Reading a nanobody interface on an MmpS family membrane protein

The surface covered here is a patch of strands and adjoining loops on an MmpS family membrane protein from Micromonosporaceae. It offers exposed backbone, hydrophobic side chains and some charged and polar groups to the binder, a nanobody of 126 residues.

The target sequence: MKRVMATVLIGATVLLSGACGSGDGGKHGEITYEVSGESGATADVTRVLPPEEGGNSSVTFAAQKLPLSQNARISKGTFEVRATASKGAATCRIVVDGKEADKRTGAPGKEVTCKATVAES

The starting nanobody: QVQLVESGGGPVEAGGSLRLSCAASGRTFSIFLMAWFRQAPGKEREFLSVLSRSGSFSSIADSVKGRFTMSRDPAKITVYLQMNGLKPEDTAVYYCAAITPGGDTFIINEEGFDDWGQGTQVTVSS

Numbering runs sequentially along each chain and follows no antibody scheme. At the outset, the binder's CDR2 loop lies against target Arg47, Glu53 and Phe61, CDR3 runs alongside target Ser58 to Phe61, and CDR1 touches target Leu49 and Val59.

All structures here are computed, and so is every verdict on whether binding rises, falls or holds. Each step makes one or more replacements in the template, the best design so far, and is compared with it.

What does Ser56Tyr do in CDR2?

Prediction: The modelled interface is about as good as before. Serine hydrogen-bonds to target Glu53 and pairs backbone to backbone with target Arg73. Tyrosine keeps hydrogen bonds to both in altered form and lies against them and target Pro50 and Ala72. The added contact brings no net gain, so the template stays.

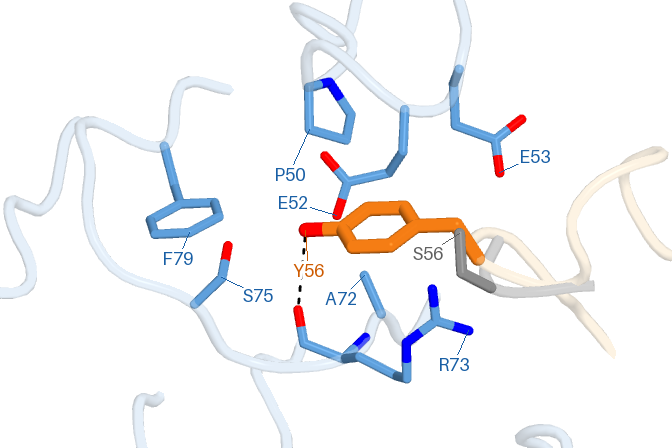
Ser56Tyr near target Pro50, Glu53, Ala72 and Arg73, with the old side chain gray, the new one orange and target residues blue. The close-ups each come from a single predicted structure, whose polar contacts are dashed; the discussion ignores those that don't recur across predictions.

And Phe106Trp, in CDR3?

Prediction: The effect is essentially neutral. Both residues make backbone hydrogen bonds with target Ser58 and Thr60, as neighbouring strands do in a sheet. The larger ring reaches target Leu49 and Ser57, but binder Ser59 loses touch with target Gln70. Gain and loss may cancel, and phenylalanine remains.

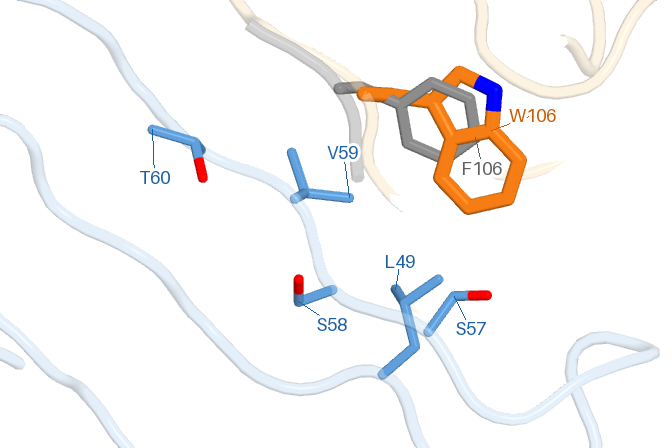
Phe106Trp beside target Leu49 and Ser57 to Thr60.

What follows from Phe57Asp in CDR2?

Prediction: This is a poorer predicted binder. Phenylalanine rests against target Arg47 and Phe61, whereas the aspartate variant cannot be placed reliably on the target. A carboxylate might seem a natural partner for arginine, but the result suggests that this spot needs a broad nonpolar face. The replacement is dropped.

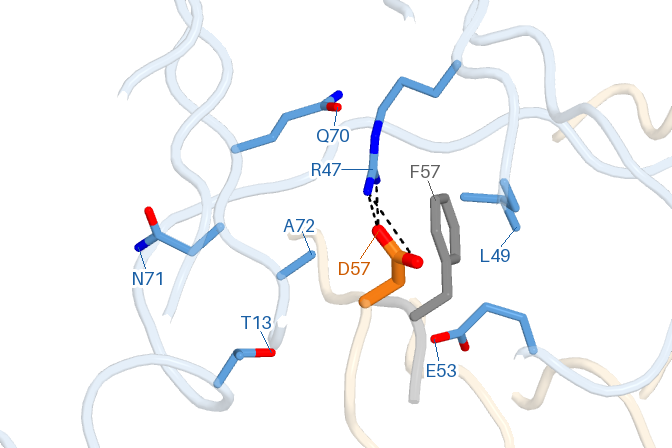
Phe57Asp with target Arg47, Leu49, Glu53 and Gln70 to Ala72.

Back in CDR3, how does Phe106Tyr fare?

Prediction: It comes out ahead. The backbone bonds with target Ser58 and Thr60 persist, and the ring now settles against target Ser57 and Val59. Elsewhere, binder framework residue Lys65 gains a hydrogen bond to the backbone of target Ser69. Tyrosine may fit this partly polar edge more comfortably than tryptophan, although its hydroxyl shows no bond of its own. Tyr106 enters the template.

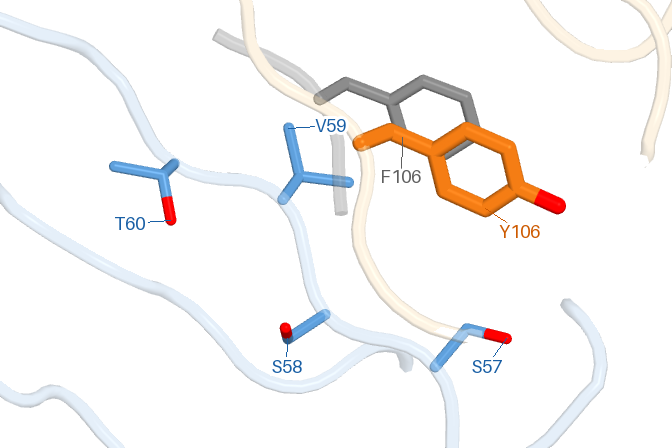
Phe106Tyr alongside target Ser57, Ser58, Val59 and Thr60.

What happens with Ser52Pro + Phe57Tyr + Thr105Gly, spanning CDR2 and CDR3?

Prediction: The modelled interface deteriorates sharply. In the template, binder Ser52 hydrogen-bonds to target Glu53, binder Thr105 does the same to target Ser58, and binder Phe57 nestles among target Arg47, Leu49, Val59 and Phe61. The variant has no dependable binding geometry. Two hydroxyls are removed, another is added at a largely nonpolar site, and proline constrains the loop. Any of these could be responsible, and none is kept.

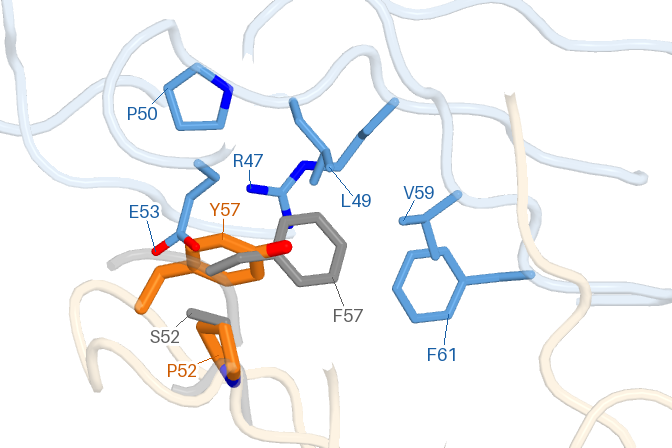
Phe57Tyr and Ser52Pro, with the variant laid onto the earlier pose, near target Arg47, Leu49, Glu53, Val59 and Phe61.

Within CDR2 alone, what about Ser52Gly + Ser54Asn + Phe57Ile?

Prediction: The combination falls behind the template. Both serines had hydrogen-bonded to target Glu53; now Gly52 has no lasting contact, and Asn54 only grazes target Glu53 and Arg73. Isoleucine still meets target Arg47 and Leu49 but misses Val59 and Phe61. Binder Gly55 and Ser56 pick up backbone bonds, while binder Ser58, Lys65 and Ile107 lose contacts. Weaker anchoring of the loop is a plausible cause, though the blame cannot be divided. The template is unchanged.

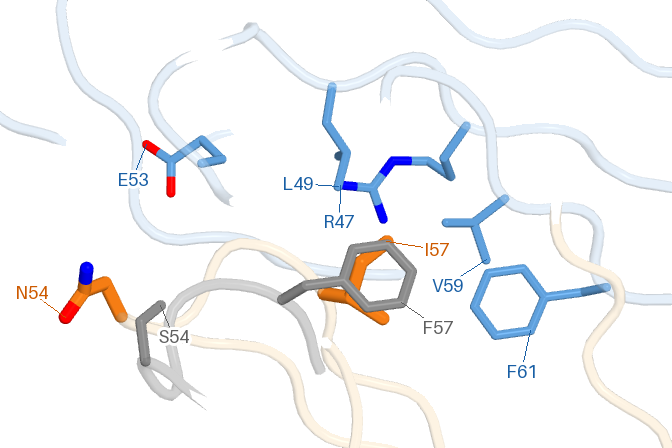
Phe57Ile and Ser54Asn with target Arg47, Leu49, Glu53, Val59 and Phe61.

How does the design respond to Gly103Arg in CDR3?

Prediction: The effect is positive. Glycine scarcely reaches target Ser57, whereas arginine hydrogen-bonds to it through its own backbone. Binder Tyr106 also gains contact with target Leu49, and binder Lys65 gains a bond to target Ser69. No salt bridge appears, so the benefit may come from a less flexible loop or from longer-range electrostatics. Arg103 is carried forward.

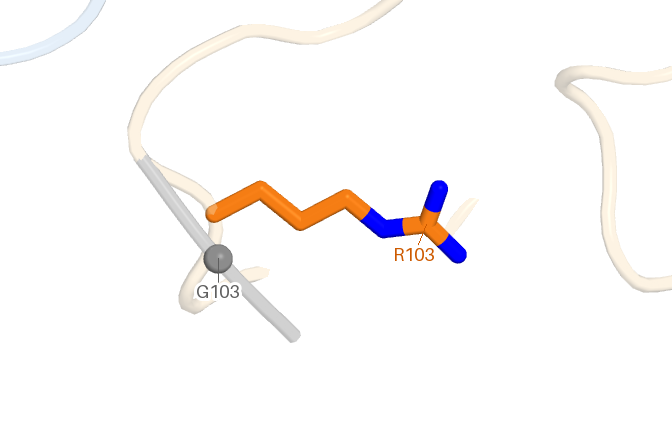
Gly103Arg, with the old binder laid onto the new pose and no target residue close enough to be drawn.

What is the effect of Ser54Asp in CDR2?

Prediction: The result is a poorer predicted binder. Serine donates a hydrogen bond to target Glu53, while aspartate puts a negative charge close to that same carboxylate. Repulsion is the likely explanation, and serine stays.

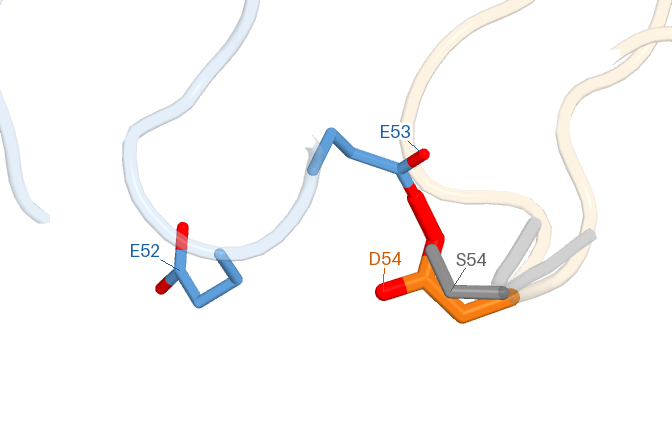
Ser54Asp near target Glu52 and Glu53.

Where does Arg103Glu leave the design?

Prediction: It comes out behind. The backbone bond to target Ser57 survives, but the binder shifts on the target. Hydrogen bonds from binder Ser59 to target Gln70 and from binder Lys65 to target Ser69 disappear, as does the contact of binder Tyr106 with target Leu49. Binder Asp62 gains a bond to target Gln70. Since arginine and glutamate make the same local bond, the side chain evidently matters, perhaps through its charge, but no direct contact shows how. Arginine is retained.

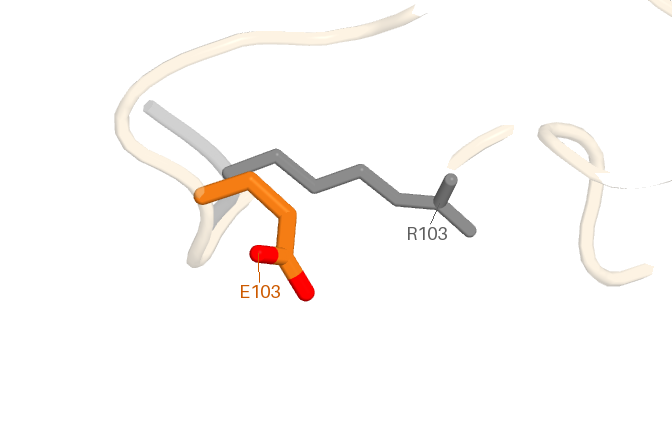
Arg103Glu, with no target residue near enough to be shown.

What of Ser59His + Thr105Gln + Tyr106Ser, across CDR2 and CDR3?

Prediction: The effect is strongly negative. Histidine still touches target Phe61 and Gln70 but lacks serine's hydrogen bond to the latter. Glutamine bonds to target Thr60, where threonine had bonded to target Ser58. Ser106 preserves the backbone pairing but gives up the ring's contact with target Leu49 and Val59. Binder Ser58, Lys65 and Arg103 also lose hydrogen bonds. Strand pairing alone appears insufficient, although no single replacement can be blamed. All three are discarded.

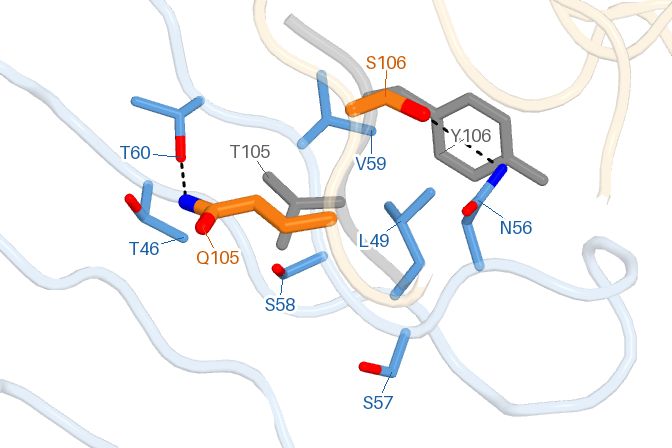
Tyr106Ser and Thr105Gln beside target Leu49 and Asn56 to Thr60.

How does Phe32Pro + Phe57Gly + Ser59Ile turn out, in CDR1 and CDR2?

Prediction: This is a far poorer predicted binder, with no trustworthy placement on the target. In the template, binder Phe32 leans on target Leu49 and Glu53, binder Phe57 fills the space around target Arg47, Leu49, Val59 and Phe61, and binder Ser59 touches target Phe61 and bonds to Gln70. Removing both rings probably strips away much of the hydrophobic contact, though the individual effects are unresolved. The template stands.

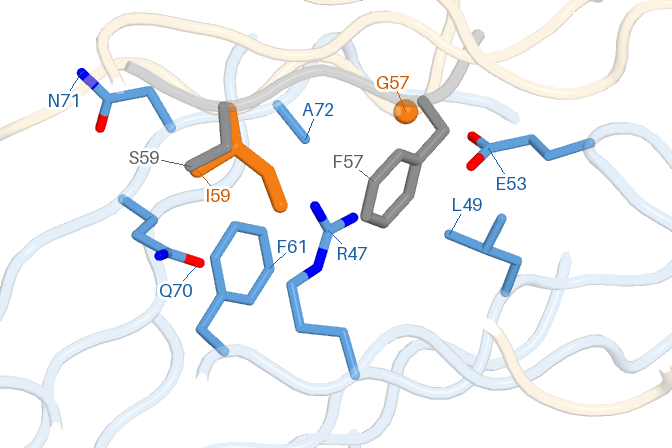
Phe57Gly and Ser59Ile near target Arg47, Leu49, Glu53, Phe61 and Gln70.

And what comes of Ser56Gly + Ser58Gly + Asp104Ser, in CDR2 and CDR3?

Prediction: The modelled interface improves. Binder Ser56 had touched target Glu52 and hydrogen-bonded to Glu53; glycine now bonds to Glu53 through its backbone. Binder Gly58 keeps the backbone bond to target Arg47, and binder Ser104 keeps the pairing with target Ser58. Binder Phe32 loses its contact with target Glu53. These contacts do not readily explain the gain. Glycines may let CDR2 settle more easily, or removing a negative charge may help, but neither idea is tested alone. All three join the template.

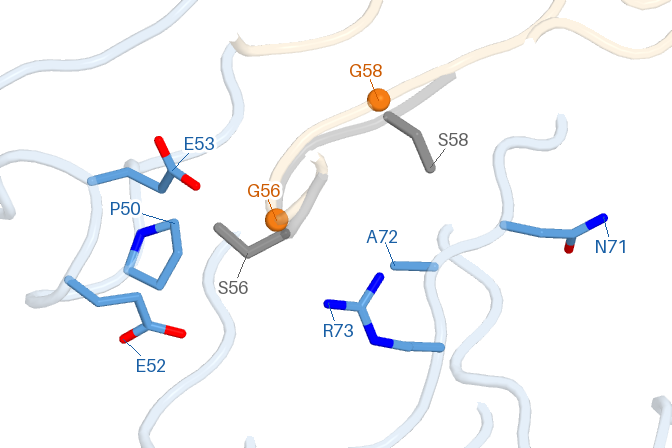
Ser56Gly and Ser58Gly with target Pro50, Glu52, Glu53 and Asn71 to Arg73.

What does Ser52Asp do in CDR2?

Prediction: It comes out far behind. The serine's hydrogen bond to target Glu53 gives way to two negative charges close together. The binder shifts, and its Gly56 loses the backbone bond to Glu53. Repulsion probably contributes, possibly along with the extra bulk. Serine is kept.

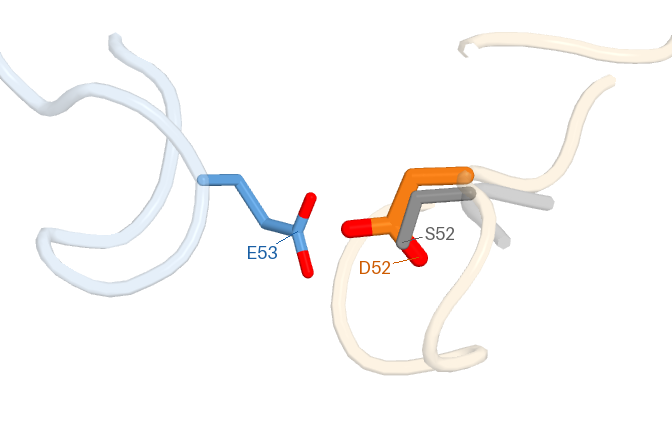
Ser52Asp next to target Glu53.

How does Ser52Asn compare at the same position?

Prediction: The modelled interface deteriorates severely. Asparagine hydrogen-bonds to both the side chain and the backbone of target Glu53, and binder Phe32 and Tyr106 gain contacts with target Gly54 and Ser57, respectively. Yet binder Gly56 loses its bond to Glu53, and binder Asp62 loses one to the backbone of target Ser69. Charge alone therefore cannot account for this position's sensitivity. Aspartate and asparagine are both larger than serine and may disturb a closely fitted loop. Ser52 stays.

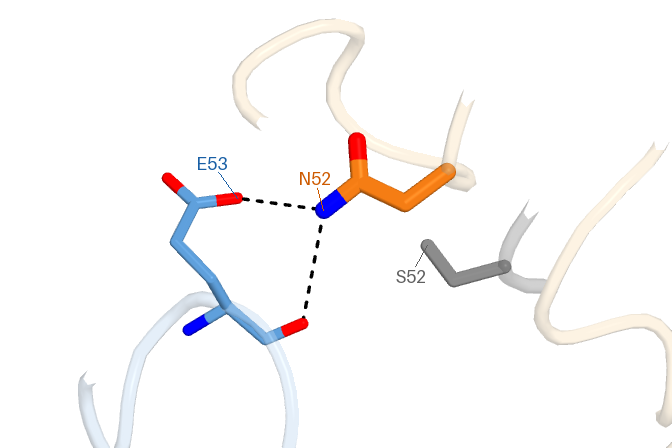
Ser52Asn next to target Glu53.

What about Ser54Asn on its own?

Prediction: Binding is expected to stay about the same. Asparagine only brushes target Glu53, so the serine's hydrogen bond seems dispensable. This suggests that Asp54 suffered mainly from its charge, and that the earlier combination containing Asn54 fell behind because of its other replacements. The template keeps serine.

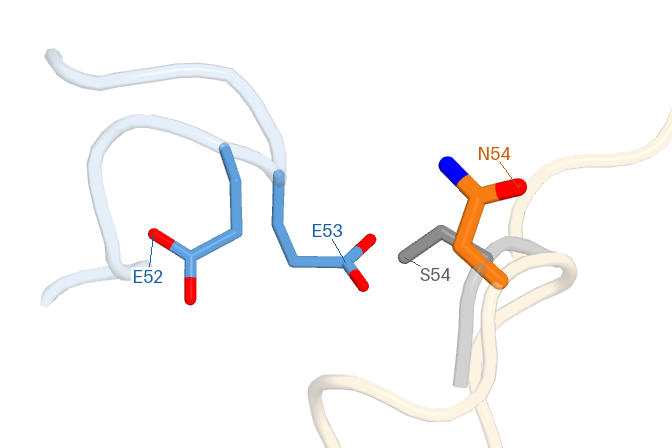
Ser54Asn near target Glu52 and Glu53.

The best design overall carries Ser56Gly + Ser58Gly + Gly103Arg + Asp104Ser + Phe106Tyr. It is a far better predicted binder than the start, and its interface is modelled with confidence.

Its sequence: QVQLVESGGGPVEAGGSLRLSCAASGRTFSIFLMAWFRQAPGKEREFLSVLSRSGGFGSIADSVKGRFTMSRDPAKITVYLQMNGLKPEDTAVYYCAAITPGRSTYIINEEGFDDWGQGTQVTVSS

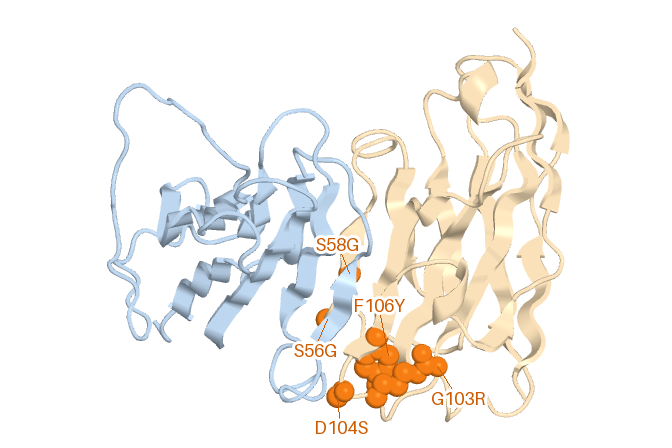
The whole final complex, with the target pale blue, the binder pale orange and side chains that differ from the start as orange spheres.

What, then, does this target want? The predictions favor a CDR3 whose backbone pairs with target Ser58 and Thr60, through binder positions 104, 106 and 108. Tyrosine is the best residue tried at binder 106, and arginine the best at 103. They also favor nonpolar cover for target Leu49, Val59 and Phe61, supplied centrally by binder Phe57, with Phe32, Phe47, Val50 and Ile108 around it. Every variant lacking Phe57 fares worse, though only aspartate is tried alone.

At target Glu53, the predictions favor a small hydrogen-bond donor, serine, at binder 52, while binder 54 accepts either neutral polar residue tried. Glycines at binder 56 and 58 with serine at 104 are favored as a set. Binder Ser59, Asp62 and Lys65 add polar contacts with target Ser69 and Gln70. The features to avoid are acidic side chains at binder 52, 54, 57 and 103, extra bulk at 52, and combinations that strip the aromatic rings from the interface.